Student: What is the starting design, and how does it sit?

The target, a bacterial MIP18 family-like domain-containing protein: MLERVYDALRLVIDPEIGLDIVTLGLVYDVTLDGDAADITFSLTTRGCPMEHAIRGGILQAVSQVEGVNTVRPHLVWDPAWHPGMVEPGYL

The starting nanobody, numbered sequentially along its chain: QVQLQESGGGLVQAGGSLRLSCAASGSSLRIFGMGWYRQAPGKQRELLASILESGNPYYADSVKDRFTISRDNAKNTVYLQINSLKPEDTAVYYCNSLAVSSARRLYSYWGQGTQVTVSS

Structure prediction before any mutation:
């Protein structure tokens, strides 16, 4: 189920950059609690319109994962996101 | 292919300043962020500052009161002003760029580095 939640999160595109939020390192943590998914995420810049777009995308994509009945996106600002967090494994 | 050309390093006395430059060229890829890293001998490479295409900057806590990143979109060039230099700032400074293709693929490019040496 965790793998399928990450696959769903890869469908959520940052509209400013055009890359998915997993590749951008915006997903800080995914925790499964029964049928609930807690998604800890951040944004590239502070801004009300971008927050609602990304939060809405998380809700829509993860709610379609079989076995997930509750999606709880958690926006955090600490640690502050920076470009060094972009998919680090193969630089 | 994006090519990065760094300049502005050198030897400077403690308390002095340098301005590092990084010019990007060579590709139709969209560069969405550029940044400066440094690596001292025996240490891990660390991110110092970055700037997004939007102009939004980031600074590491260790340098946020002394370093300033800026960009010139017309020249596709990013600058790092490094002030109040200390011997501990001695390192090779690297420029990095992050680019995205029309196929939504991520690319990362590095400069060859420029030496900054701060004498006491």

Tutor: All structures and binding outcomes here are computed, not measured. The binder's CDR1 lies against target Glu16, Ile17, Leu19 and Leu24. CDR2 meets target Thr44, Thr45 and Trp81 through Pro83, while CDR3 covers target Leu19, Thr23, Pro83 and Val86.

Student: What does Arg30→Trp do in CDR1?

Tutor: Predicted affinity is far lower, with no reliable pose. Arg30 hydrogen-bonds to the backbone of target Glu16 and Ile17, which a rigid, bulky indole probably cannot reach as well.

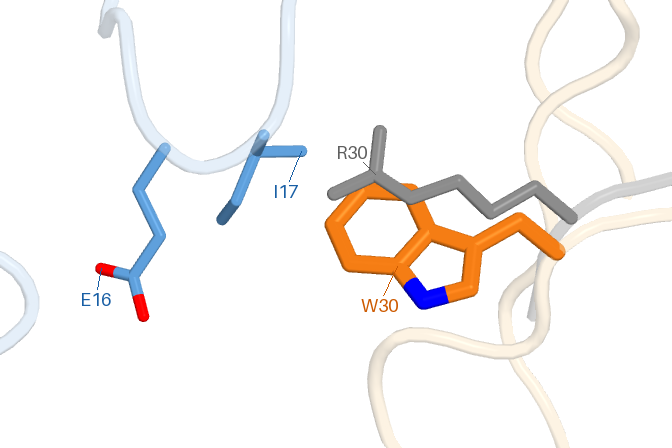
Arg30→Trp near target Glu16 and Ile17, with the old side chain gray, the new one orange and target residues blue. The close-ups each come from a single predicted structure, whose polar contacts are dashed; the discussion ignores those that don't recur across predictions.

Student: And Val100→Ile/Arg104→Leu in CDR3?

Tutor: Computed binding drops sharply, and placement becomes uncertain. Val100 rests on target Leu19, while Arg104 only grazes that region. Added bulk or lost charge could be responsible.

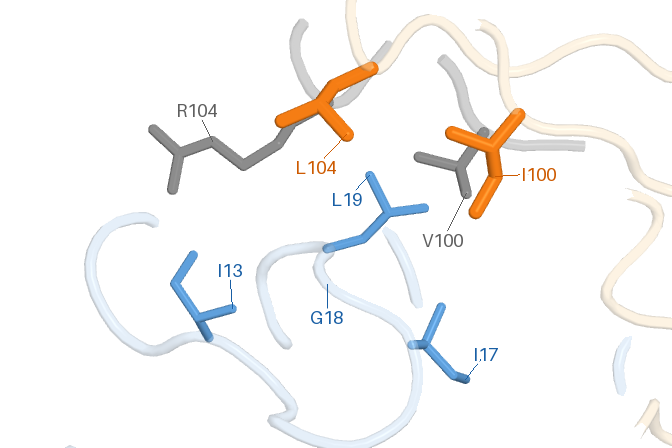
Val100→Ile/Arg104→Leu beside target Ile13, Ile17, Gly18 and Leu19.

Student: How about Asn56→Thr/Leu106→Ile?

Tutor: This design is predicted to bind much worse, without a dependable pose. In CDR2, Asn56 hydrogen-bonds to the target's Thr44 backbone; in CDR3, Leu106 nestles against target Leu19, Thr23 and Val86. Both replacements branch nearer the backbone, which may spoil either fit.

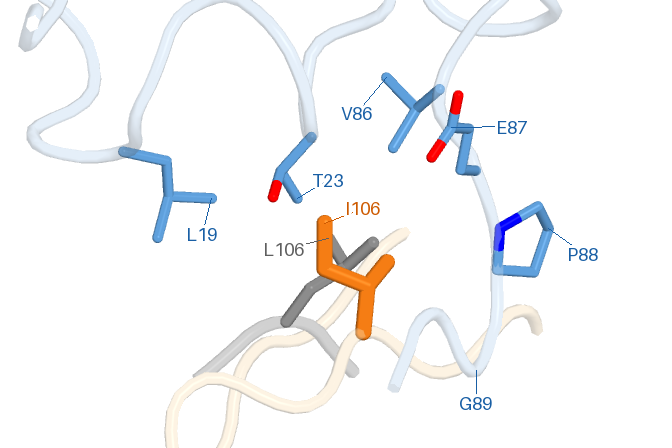
Leu106→Ile near target Leu19, Thr23 and Val86.

Student: What about Ser50→Asp/Ser102→Arg?

Tutor: It is predicted to bind better and becomes the current lead. Ser50, in CDR2, simply touches target Pro83. Asp50 keeps that contact and hydrogen-bonds to target His82 and the Gly84 backbone. Binder Phe32 gains target Val86, although binder Leu47 leaves His82 and Arg30 loses its Ile17 bond. CDR3 position 102 makes no lasting contact either way, so the carboxylate is the likelier cause, though it is not tested alone.

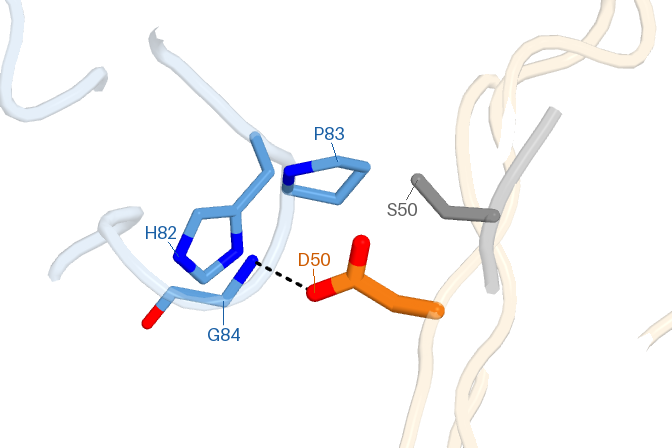
Ser50→Asp with target His82, Pro83 and Gly84.

Student: What does Val100→Leu do to that lead?

Tutor: It is predicted to impair binding severely, leaving no trustworthy pose. Leucine is hydrophobic too, but longer, so space against target Leu19 seems tight.

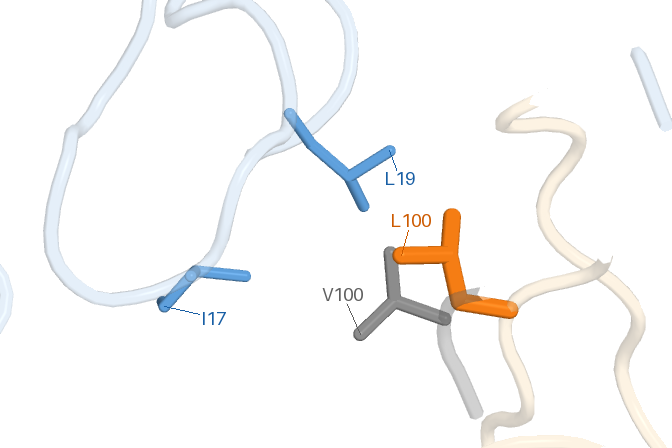
Val100→Leu beside target Ile17 and Leu19.

Student: And Phe32→Val/Val100→His/Tyr107→Thr?

Tutor: Computed binding goes far down, and no clear pose emerges. CDR1's Phe32 spans target Ile17, Leu19, Leu24 and Val86, which valine probably cannot cover. Histidine brings polarity toward Leu19, while CDR3's Tyr107 has no stable contact to lose. Their separate effects are unknown.

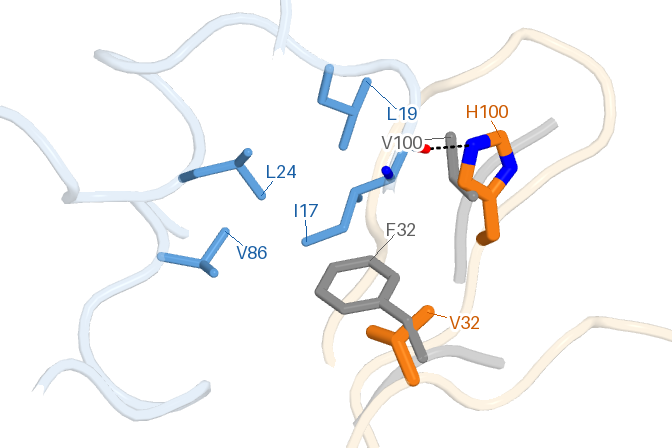
Phe32→Val/Val100→His near target Ile17, Leu19, Leu24 and Val86.

Student: How does Ile51→Asp/Leu106→Phe fare?

Tutor: Predicted affinity is much lower, with the pose unresolved. CDR2's Ile51 only brushes target Pro83, so a charge there might instead disturb the nanobody's own packing. Phenylalanine may also crowd Leu106's niche.

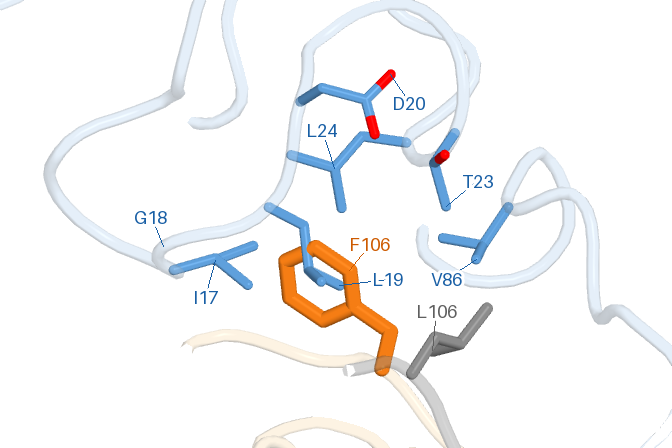
Leu106→Phe, overlaid on the earlier design's pose, near target Leu19, Thr23 and Val86.

Student: What about Gly33→Pro/Asp50→Ser?

Tutor: The pair is predicted to bind far worse and has no convincing pose. Serine gives up the carboxylate that bonds to target His82 and Gly84. Yet the starting design docks with Ser50, so proline may also distort CDR1 beside target Pro83.

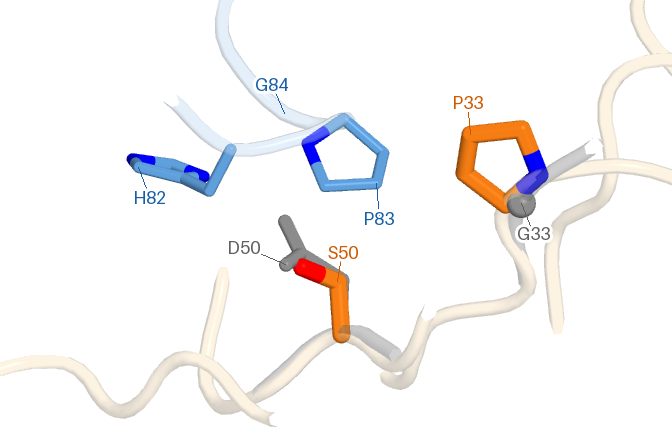
Gly33→Pro/Asp50→Ser, overlaid on the earlier design's pose, with target His82, Pro83 and Gly84.

Student: And Tyr58→Arg in CDR2?

Tutor: Computed binding falls steeply, with no settled placement. Tyr58 lies against target His82, and a flexible, charged chain apparently substitutes poorly for its ring.

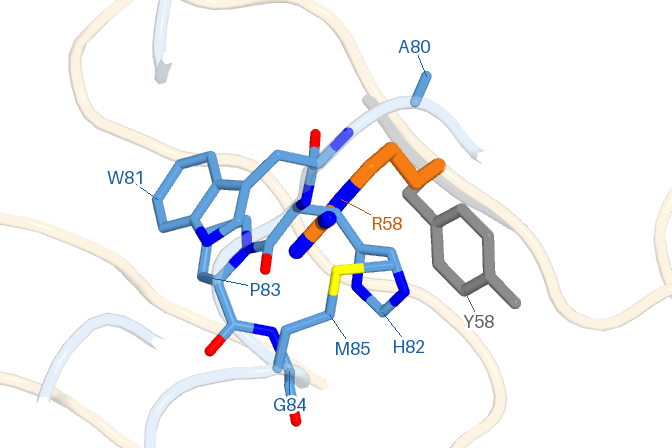
Tyr58→Arg, overlaid on the earlier design's pose, near target Trp81, His82 and Pro83.

Student: And Asn56→Arg in the same loop?

Tutor: Predicted affinity is higher, making this the current lead. In the preceding lead, Asn56 no longer holds a steady contact. Arginine hydrogen-bonds to the backbone of target Thr44 and Trp81, plausibly thanks to its reach.

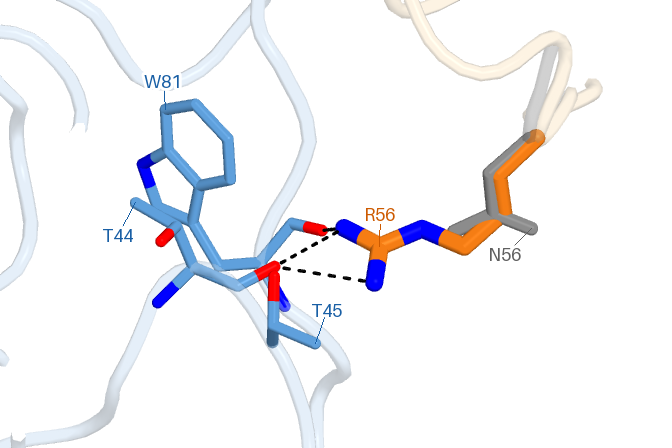
Asn56→Arg with target Thr44, Thr45 and Trp81.

Student: What does Phe32→Gly/Tyr58→His do?

Tutor: It is predicted to impair binding heavily, and the pose is indeterminate. Glycine removes the ring covering the target's Leu19 patch, and histidine offers target His82 a smaller partner. Either could matter.

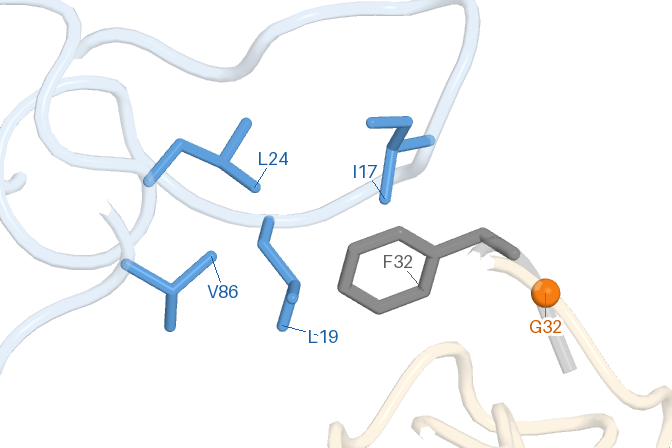
Phe32→Gly, overlaid on the earlier design's pose, near target Ile17, Leu19, Leu24 and Val86.

Student: How about Gly33→Ala/Leu52→Phe/Tyr58→Trp?

Tutor: Computed binding goes up, and all three mutations enter the current lead. Ala33 packs against target Pro83, which glycine only skims. In CDR2, Phe52 keeps leucine's contacts with target Trp81 and Pro83 and adds Ile17 and Thr44. Trp58 stays on target His82, while Phe32 loses Val86. Fuller packing probably helps, but no single mutation can take the credit.

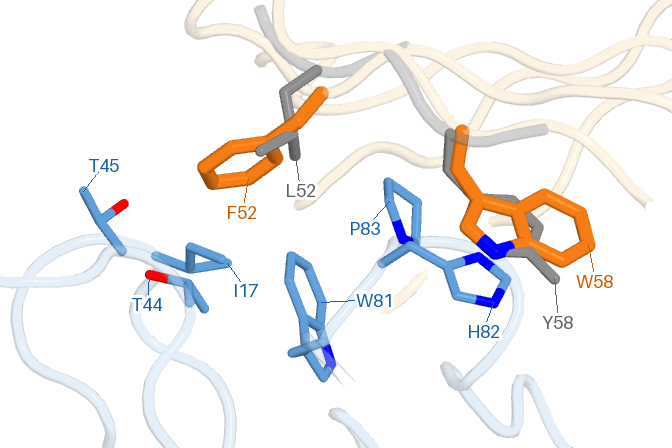
Leu52→Phe/Tyr58→Trp with target Ile17, Thr44, Trp81, His82 and Pro83.

Student: And Arg30→Tyr/Phe52→Leu/Leu98→Ile?

Tutor: Predicted affinity is far lower, with no credible pose. Arg30's bond to target Glu16 and Phe52's wider coverage are both at stake, and isoleucine reshapes the CDR3 side chain lying on target Pro83 and Val86. The causes cannot be separated.

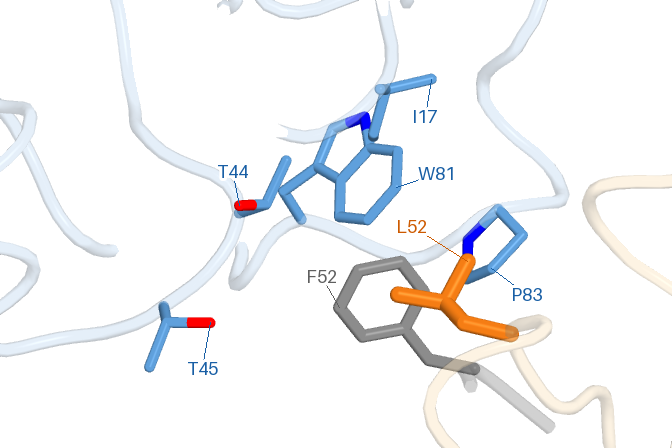
Phe52→Leu near target Ile17, Thr44, Trp81 and Pro83.

Student: What about Arg30→Lys?

Tutor: Computed binding is about the same, so the current lead keeps arginine. Lysine preserves the bond to target Glu16's backbone, and binder Arg104 picks up target Ile13. A long, positively charged donor seems sufficient.

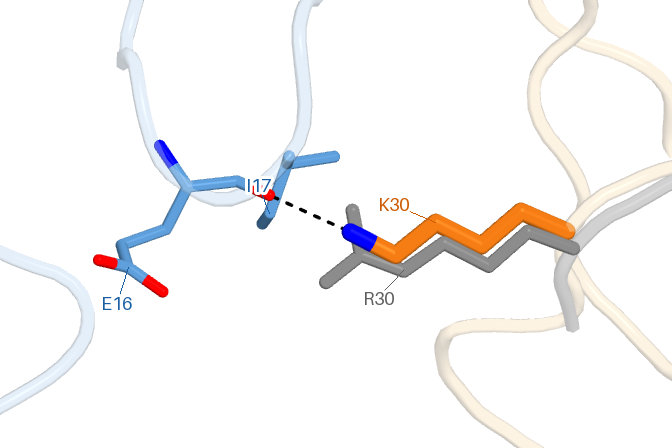
Arg30→Lys beside target Glu16 and Ile17.

Student: How does Phe32→Tyr/Ala33→Gly do?

Tutor: It is predicted to bind much worse, and docking is unreliable. Glycine surrenders alanine's packing on target Pro83, but earlier leads dock with Gly33. That casts suspicion on tyrosine's hydroxyl among target Ile17, Leu19 and Leu24.

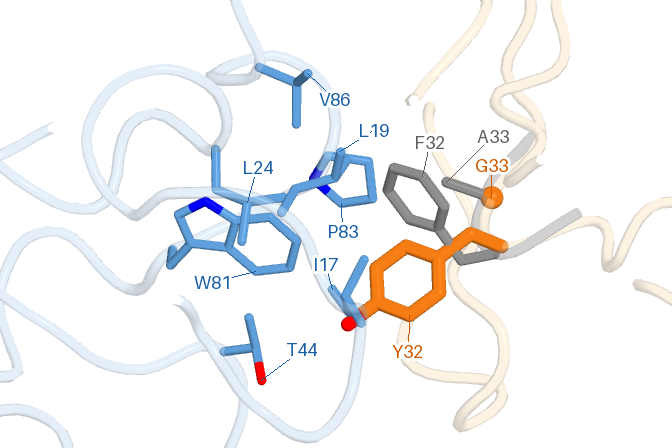
Phe32→Tyr/Ala33→Gly, overlaid on the earlier design's pose, near target Ile17, Leu19, Leu24 and Pro83.

Student: And Phe52→Leu/Arg56→Ser/Trp58→Tyr?

Tutor: Computed binding goes down sharply, though a pose remains. Leu52 loses target Ile17 and Thr44, Ser56 lacks arginine's bond to Thr44, and Tyr58 still meets target His82. Asp50 stops packing against His82. Arg30 and Arg104 gain contacts with target Ile17 and Ile13, respectively, apparently too little to compensate.

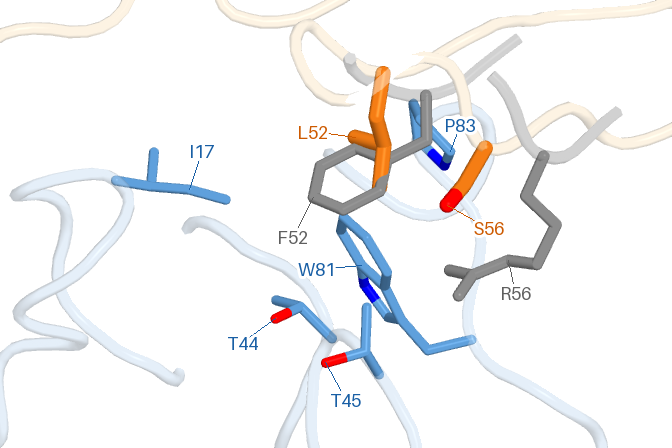
Phe52→Leu/Arg56→Ser near target Ile17, Thr44, Trp81 and Pro83.

Student: Which design is best overall?

Tutor: The one carrying Gly33→Ala/Ser50→Asp/Leu52→Phe/Asn56→Arg/Tyr58→Trp/Ser102→Arg. It is predicted to bind far better than the start, with a confidently modelled interface.

Its sequence: QVQLQESGGGLVQAGGSLRLSCAASGSSLRIFAMGWYRQAPGKQRELLADIFESGRPWYADSVKDRFTISRDNAKNTVYLQINSLKPEDTAVYYCNSLAVSRARRLYSYWGQGTQVTVSS

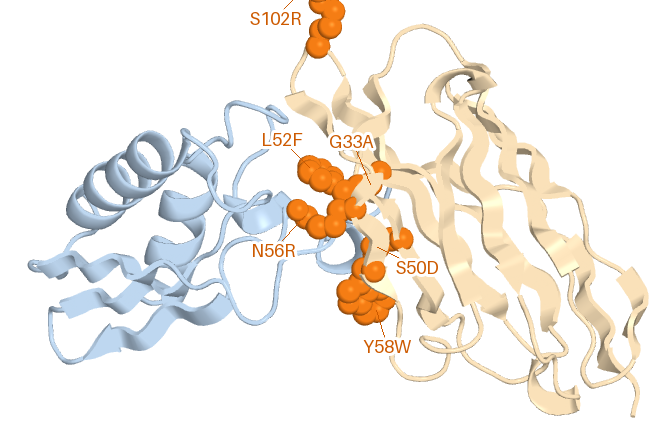
The final complex, with the target pale blue, the binder pale orange and side chains that differ from the start as orange spheres.

Student: So what does this target want from a binder?

Tutor: The predictions favor close hydrophobic packing edged by hydrogen bonds. Binder Phe32, Val100 and Leu106 cover the target's Leu19 patch, while Ala33, Phe52 and Leu98 meet target Pro83. Target His82 suits a carboxylate at binder position 50 and a large aromatic ring at 58. The target backbone takes long donors: arginine or lysine at 30 for Glu16, and arginine at 56 for Thr44.

They disfavor tryptophan at 30, leucine at 100 and arginine at 58. Replacing Phe32 or Leu106, or shrinking the CDR2 side chains, also looks risky, though that evidence comes only from combined mutations.